Biochemist: The target is an acetyltransferase from Bacillales, with this sequence: MKSTAKRVIKFFLSRYLSIKTKSIIKERCDVNFNTVLEGRNVIHNNVSFSNSKLGYGTYIGKDSKLTNSLIGRYCSIAENVKLITGGHPTNTFVSTHPAFFSTLKQSGFSYVTDTKFNEFKYSDINDMYAVTIGNDVWIGADVKIIGGVNIGDGAIIATGAVVANDLEPYNIYGGVPARRIGTRFTEEEKAFLLSFKWWERETEWISENAFLFSDIKKFMALHSLEYGDGHT

The starting design is an 82-residue minibinder: MAKKKFTVYARKSGTDAELEKVGEVTLEVTDSGKIVFEELPLVADILNENGYTLASGYLKPLDENGISKQFKYDVKLEEIEE

Backbone model:
């Protein structure tokens, strides 16, 4: 009975968010009243996205578990991408067992009366999100992301990678643990894109300029006059 | 909520360099003393304008010394009383 009531509430919330933001939330998704969608989002089947914010145009592939995430605009997030939270000390502590550092009693008991280790890492100064993902990020299928990391604008994460550290903007990462395997652009091009922030422009502007998005050099040549002529 | 003025300090990560004053910013602060989350990009803007470009636009949690350790930079905010 209570489980049925929860499903009804989640159904109406999903419909409300979808209509309000011109988005699509497919079946069996876990969203709550703290979920924010900027618009034109697609959240595929069986996605967890409670306590999270999704930037304009971003989509999330099926079976992804991304509760407590801040995700920017125009990201492409494939299926089965999972945020992994809850850590154990890897040095300084004699044991990794939570009985020696946590009061949560994960195994039914604890030897401590106060918390000795911060099990949950956040990616922002207000401890609101476990991961911060920038804009124009591509995350391949089956990627796992350890809590507390920042993923920079324009990063690409190859299928099956495990992200255990912050990722630099506009680089390409792969493997377990994820390491830099390439880059999208020159340093000059990265600096331009990070400053220009095309994803913050009005959608009409983006639509009108979409024909330049296939060639970074033409994009920069046309729009560097806007920045480089000294008018501000 | 109240507007508070902060001095922004920064240095390159992994160095013993002293934190350098980068600028000042006025931010909205909640009654609990936290900077309003939507205001945090204003701090990133000042840092970017002064050569301390942040990828995420948000500050990571403070360490025990009140320092936010970013990808390439350490950042500290100090409230200006008055």
């Amino acid at each position: 009975m209570k489980s049925t009531a929860k499903r009804v509430i989640k159904f109406f919330l999903s419909r409300y968010l979808s209509i309000k933001t011109k988005s699509i939330i497919k079946e069996r998704c876990d969203v709550n009243f703290n979920t924010v969608l900027e618009g034109r989002n697609v959240i595929h089947n069986n996605v967890s996205f409670s306590n999270s914010k999704l930037g304009y145009g971003t989509y999330i592939g099926k079976d992804s578990k991304l509760t407590n995430s801040l995700i920017g605009r125009y990201c492409s997030i494939a299926e089965n991408v999972k945020l992994i939270t809850g850590g154990h000390p890897t040095n300084t502590f004699v044991s990794t067992h939570p009985a020696f550092f946590s009061t949560l009693k994960q195994s039914g008991f604890s030897y401590v009366t106060d918390t000795k280790f911060n099990e949950f890492k956040y990616s922002d100064i207000n401890d609101m999100y476990a991961v911060t993902i920038g804009n124009d990020v591509w995350i391949g299928a089956d990627v796992k992301i350890i809590g507390g990391v920042n993923i920079g604008d324009g990063a690409i994460i190859a299928t099956g990678a495990v992200v255990a550290n912050d990722l630099e903007p506009y680089n390409i990462y792969g493997g377990v643990p994820a390491r830099r395997i390439g880059t999208r652009f020159t340093e000059e091009e990265k600096a331009f894109l990070l400053s220009f922030k095309w994803w913050e422009r009005e959608t009409e502007w983006i639509s009108e300029n979409a024909f330049l998005f296939s060639d970074i050099k033409k994009f920069m040549a046309l729009h560097s006059l806007e920045y480089g002529d000294g008018h501000t | 909520m109240a507007k508070k003025k902060f001095t922004v300090y920064a240095r390159k990560s992994g160095t013993d360099a002293e934190l350098e004053k980068v600028g000042e910013v006025t931010l909205e602060v909640t009654d609990s003393g936290k900077i309003v989350f939507e205001e945090l990009p204003l701090v990133a803007d000042i840092l970017n304008e002064n050569g301390y470009t942040l990828a995420s636009g948000y500050l990571k949690p403070l360490d025990e010394n009140g320092i936010s350790k970013q990808f390439k930079y350490d950042v500290k905010l100090e409230e200006i009383e008055e």

Where does it sit on the target?

Structural biologist: Mostly on loops, around target residues Y122 to N126, N150 and D166 to P169, and against the strand residues L70 and T132. All structures and effects on binding here come from computed models of the complex, not from measurements.

Biochemist: What do the binder replacements Y58L and K60Y do in the first trial?

Structural biologist: Y58 rests on target L70 and T132, while K60 forms a salt bridge with target D166 and a hydrogen bond to the G148 backbone. Predicted binding is greatly reduced, and the variant cannot be placed reliably. Losing the ring, the charge pair or both may be responsible.

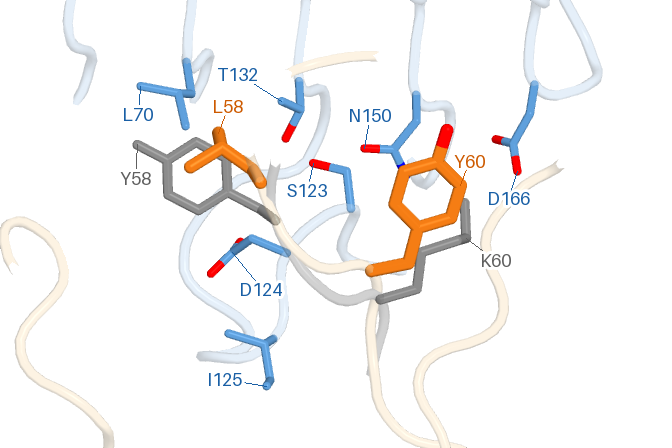
K60Y and Y58L are shown near target L70, T132 and D166, with old side chains gray, new ones orange and target residues blue. In every panel, a dashed line is a polar contact in that particular model; the discussion ignores those that don't recur across predictions.

Biochemist: And A55K with S56T in trial 2?

Structural biologist: A55 grazes target G152, D153 and P169, and S56 lies against target N150. The modelled interaction gets much weaker. K55 reaches target E168 and P169, and T56 hydrogen-bonds to N150 and touches G152, so the contacts do not explain the loss.

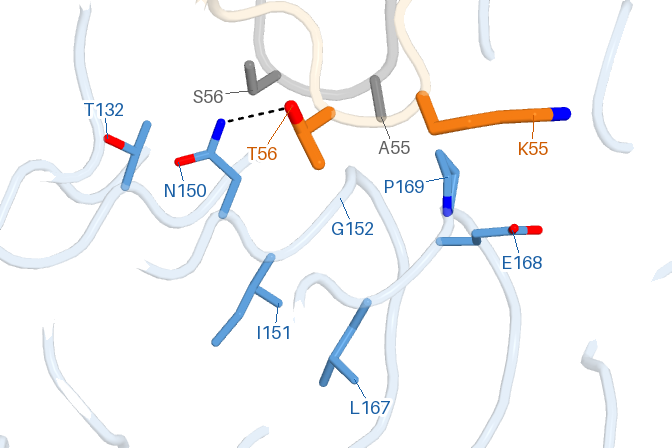
A55K and S56T are shown with target N150, G152, E168 and P169.

Biochemist: Trial 3 combines I35Q, L59W and P61R. What happens?

Structural biologist: The I35 backbone hydrogen-bonds to target N126. L59 meets target I125 through both packing and a backbone hydrogen bond, and P61 sits against target Y122 and D124. The variant is predicted to bind far more weakly, and its position is uncertain. Larger side chains may fit poorly along this loop.

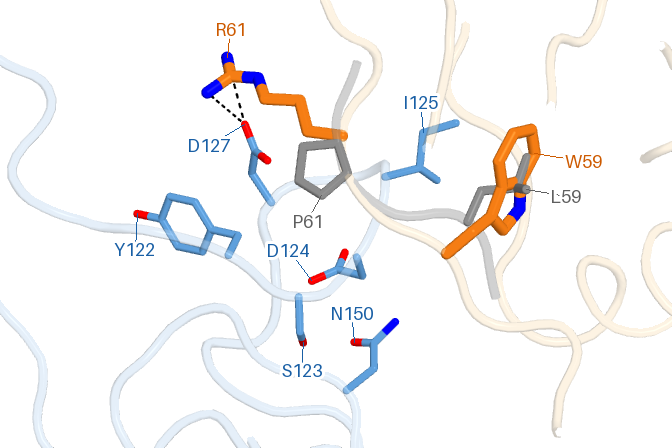
P61R and L59W appear beside target Y122, D124 and I125.

Biochemist: What about I35N, F37L and L59Y in trial 4?

Structural biologist: I35 and L59 hold that same loop, and F37 covers target L70, D124, M128 and Y129. The set is computed to be highly unfavorable. No dependable pose emerges, so disturbed nonpolar packing is only a guess.

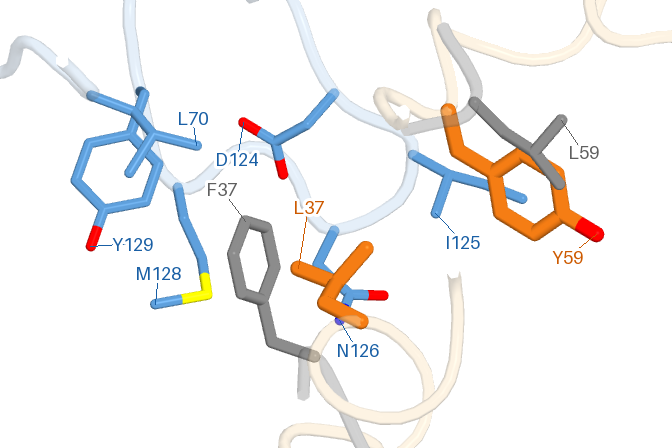
F37L and L59Y are laid onto the earlier design's pose near target L70, I125 and Y129.

Biochemist: How do N48E, Y58W and L59Y fare in trial 5?

Structural biologist: N48 has no consistent partner, whereas Y58 touches target L70 and T132, and L59 target I125. Predicted binding is sharply reduced, with no trustworthy placement. The bulkier rings may crowd the interface, though no replacement is tested alone.

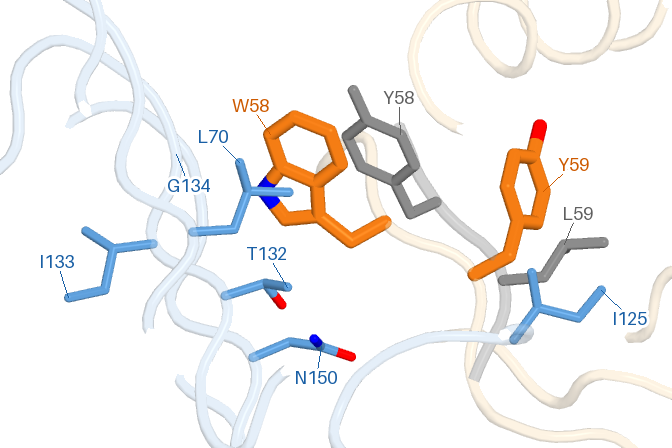
L59Y and Y58W are drawn with target L70, I125 and T132.

Biochemist: Trial 6 brings F37S and P61S. What follows?

Structural biologist: F37 lies on the target patch around L70 and Y129, and P61 on target Y122 and D124. The pair is predicted to be very harmful. S37 hydrogen-bonds to target N126, and S61 to target D127 and the backbones of Y122 and D124, while binder S56 loses its packing on N150. The new polar bonds apparently cannot make up for the packing of the rings.

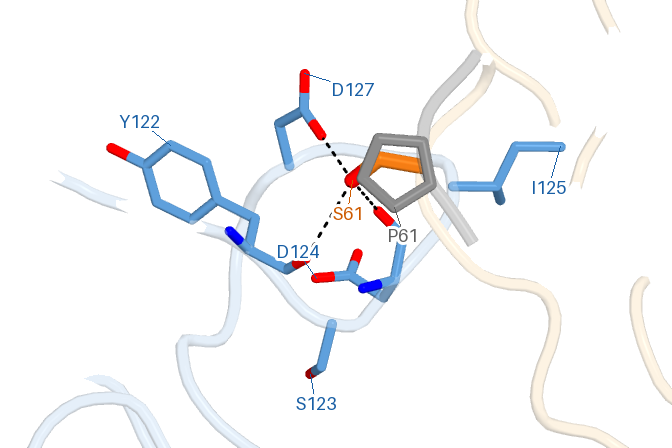
P61S is shown beside target Y122, D124 and D127.

Biochemist: And trial 7, with K34H, P61V and L62Y?

Structural biologist: K34 brushes target N126, P61 meets target Y122 and D124, and L62 leans on target I125. The modelled interaction becomes far weaker, leaving the pose unresolved. Proline's rigid ring and leucine's size may suit this loop better than their replacements.

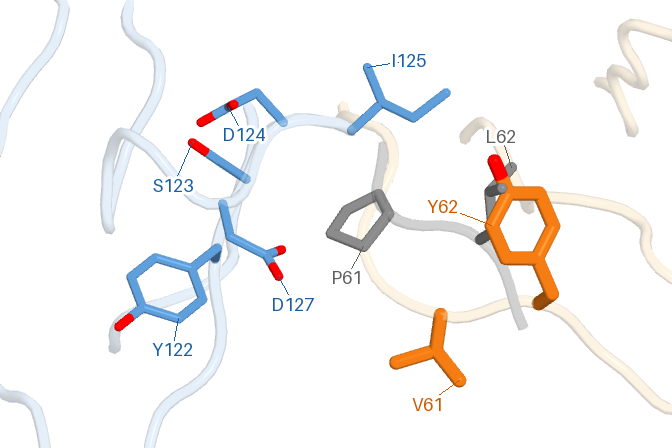
P61V and L62Y are overlaid on the earlier design's pose beside target Y122, D124 and I125.

Biochemist: Trial 8 makes N48D and E81K. What is the result?

Structural biologist: Neither original residue keeps a contact with the target. Predicted binding is improved, and both replacements carry forward in the best design so far. D48 lightly touches target S195 and K197, while K81 has no regular partner. Binder K34 and A55 gain hydrogen bonds to the backbones of target N126 and D153, respectively. Binder F37 trades target D124 and M128 for K53, and binder D45 loses its salt bridge to K197. A new carboxylate near that lysine plausibly helps, but its effect cannot be separated from that of E81K.

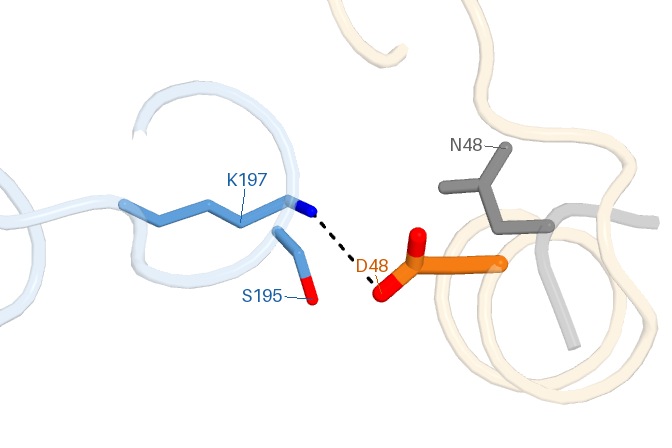
N48D is drawn with target S195 and K197.

Biochemist: On that background, what do E39D and Y52F do in trial 9?

Structural biologist: Neither E39 nor Y52 steadily engages the target. The variant is predicted to bind much more weakly. The new residues make no lasting contacts either, so the interface offers no explanation.

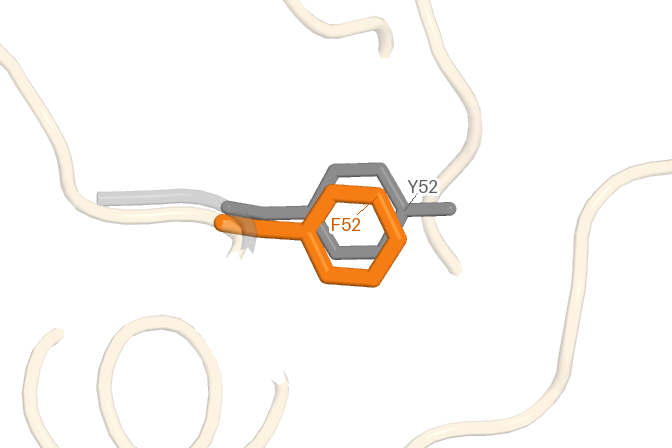
Y52F is shown with no target residue close enough to draw.

Biochemist: And V36A, Y52F and E78V in trial 10?

Structural biologist: These positions all lack stable target contacts. Predicted binding is essentially unchanged, and the replacements are not kept. They lack such contacts too, which fits a harmless change.

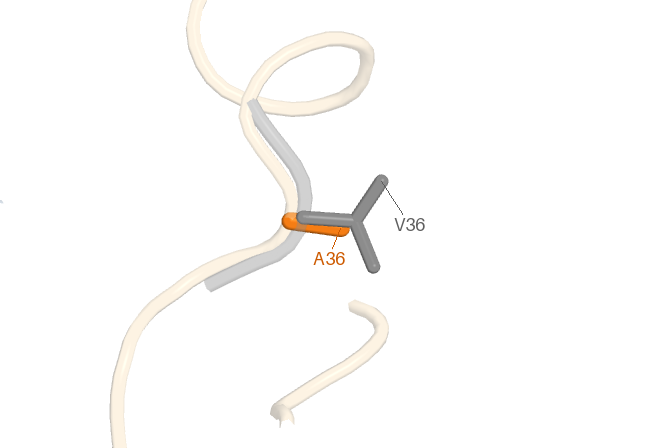
V36A appears with no target residue in drawing range.

Biochemist: What comes of K34S, T53Y and K60I in trial 11?

Structural biologist: K34 hydrogen-bonds to the target N126 backbone, T53 touches target L194, and K60 lies on target N150 while pairing with D166. The combination is computed to be strongly unfavorable and yields no reliable pose. As in the first trial, the K60 charge is removed, which may contribute.

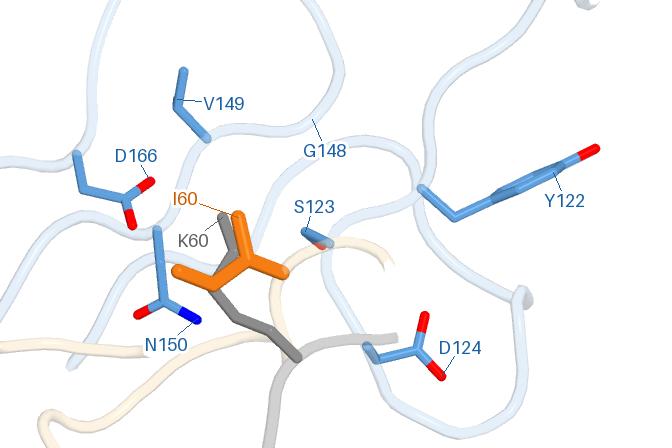
K60I is laid onto the earlier design's pose near target N150 and D166.

Biochemist: Trial 12 has Y58R, P61N and F71M. How does it compare?

Structural biologist: Y58 contacts target L70 and T132, P61 target Y122 through D124, and F71 target E168 and P169. The modelled interaction gets weaker. R58 keeps the same partners, N61 packs only against Y122 but adds a backbone hydrogen bond with D124, and M71 shifts to target D166 through E168. Despite gains by binder F37 and D48, S56 loses a hydrogen bond to target N150. Flexible side chains may fit these surfaces less snugly than rings.

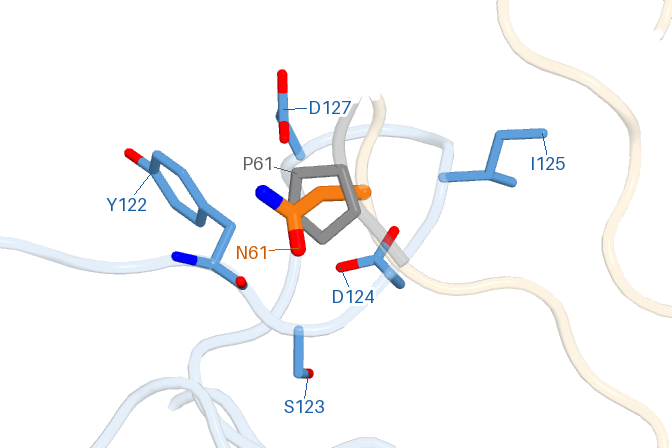
P61N is shown against target Y122, S123 and D124.

Biochemist: What about A55G, L59K and K60F in trial 13?

Structural biologist: A55 and L59 form backbone hydrogen bonds with target D153 and I125, respectively, and K60 pairs with target D166. Predicted binding is greatly reduced, and no placement is convincing. Putting a charge beside nonpolar I125 and a phenyl ring beside acidic D166 probably mismatches both.

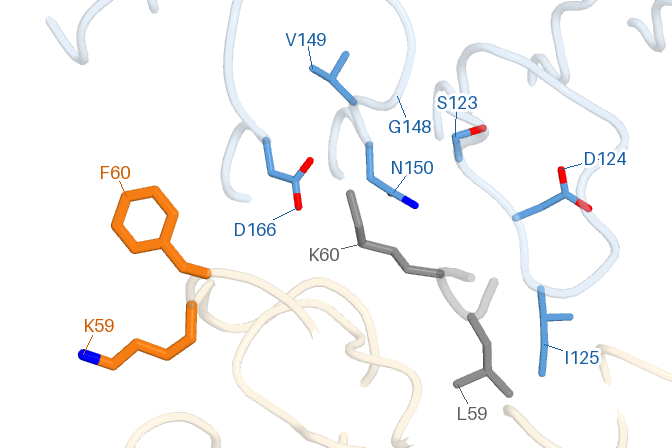
K60F and L59K are overlaid on the earlier design's pose near target I125, N150 and D166.

Biochemist: And I35E, A55S and F71Y in trial 14?

Structural biologist: The backbones of I35 and A55 bond to target N126 and D153, and F71 rests on target E168 and P169. Together the replacements are predicted to be very harmful. S55 and Y71 retain their predecessors' contacts, but E35 only skims N126. Binder K34 loses its packing there, and F37 moves from target K53 and L70 to I125. That rearrangement may account for the cost.

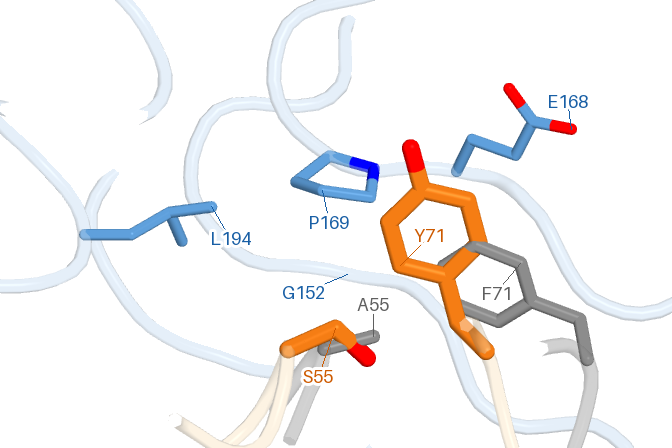
A55S and F71Y appear with target G152, E168 and P169.

Biochemist: Trial 15 combines A55G, Y58R and F71Y. What happens?

Structural biologist: A55 bonds to target D153 and touches P169, Y58 covers target L70 and T132, and F71 meets target E168 and P169. The modelled interaction gets much weaker. Most contacts persist, but G55 has no methyl group to lay on P169, and binder S56 loses its hydrogen bond to target N150. That bond disappears in both variants containing Y58R, which suggests a link without proving one.

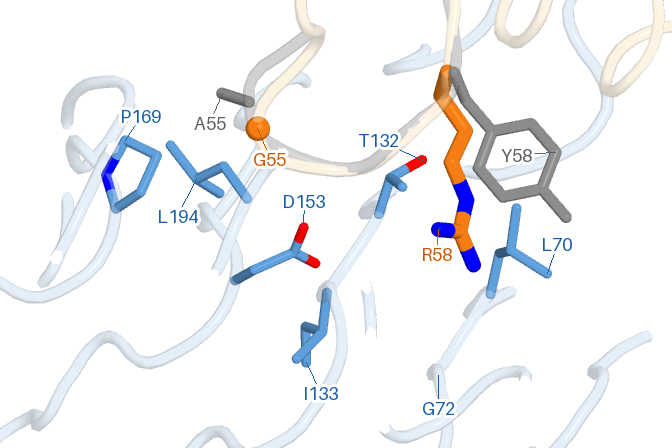
Y58R and A55G are drawn with target L70, T132, D153 and P169.

Biochemist: What do V36A, E39D and E78V do in trial 16?

Structural biologist: None of the original residues holds a steady target contact. This variant is predicted to bind more tightly and becomes the best design so far. The new residues have no regular partners either, so contacts do not explain the gain. Comparison with trials 9 and 10 hints that keeping Y52 matters, but no replacement is isolated.

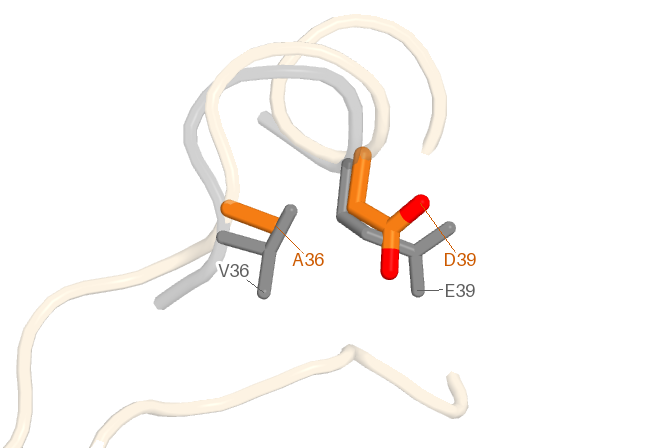
V36A and E39D are shown with no target residue near enough to draw.

Biochemist: Which design is best overall?

Structural biologist: The one from trial 16, carrying V36A, E39D, N48D, E78V and E81K. It is predicted to bind far more tightly than the start, with a confidently modelled interface. Its sequence is: MAKKKFTVYARKSGTDAELEKVGEVTLEVTDSGKIAFEDLPLVADILDENGYTLASGYLKPLDENGISKQFKYDVKLVEIKE

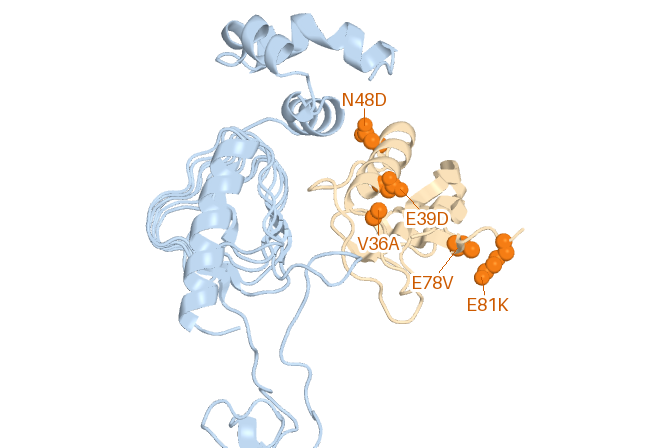
The whole final complex shows the target in pale blue, the binder in pale orange and side chains that differ from the start as orange spheres.

Biochemist: So what does this target want from a binder?

Structural biologist: The predictions favor aromatic binder residues on separate target patches: F37 on K53 and L70, Y58 on L70 and T132, and F71 on E168 and P169. They favor leucines at binder positions 59 and 62 against target I125, and proline at 61 against target Y122 through D124.

Complementary charges accompany that packing. Binder K60 pairs with target D166, and binder D48 ends up pairing with target K197 and hydrogen-bonding to S195. The backbones of binder I35, A55 and L59 bond to target N126, D153 and I125, while the small polar S56 bonds to target N150.

The predictions disfavor combinations that put aromatic bulk or charge at 59, remove the lysine at 60, replace alanine at 55, or trade rings for small polar or flexible side chains, even when new hydrogen bonds appear. Because replacements come in groups, each preference is an inference. The computed gains come from keeping the main contact residues and changing positions at the edge of the interface or away from it.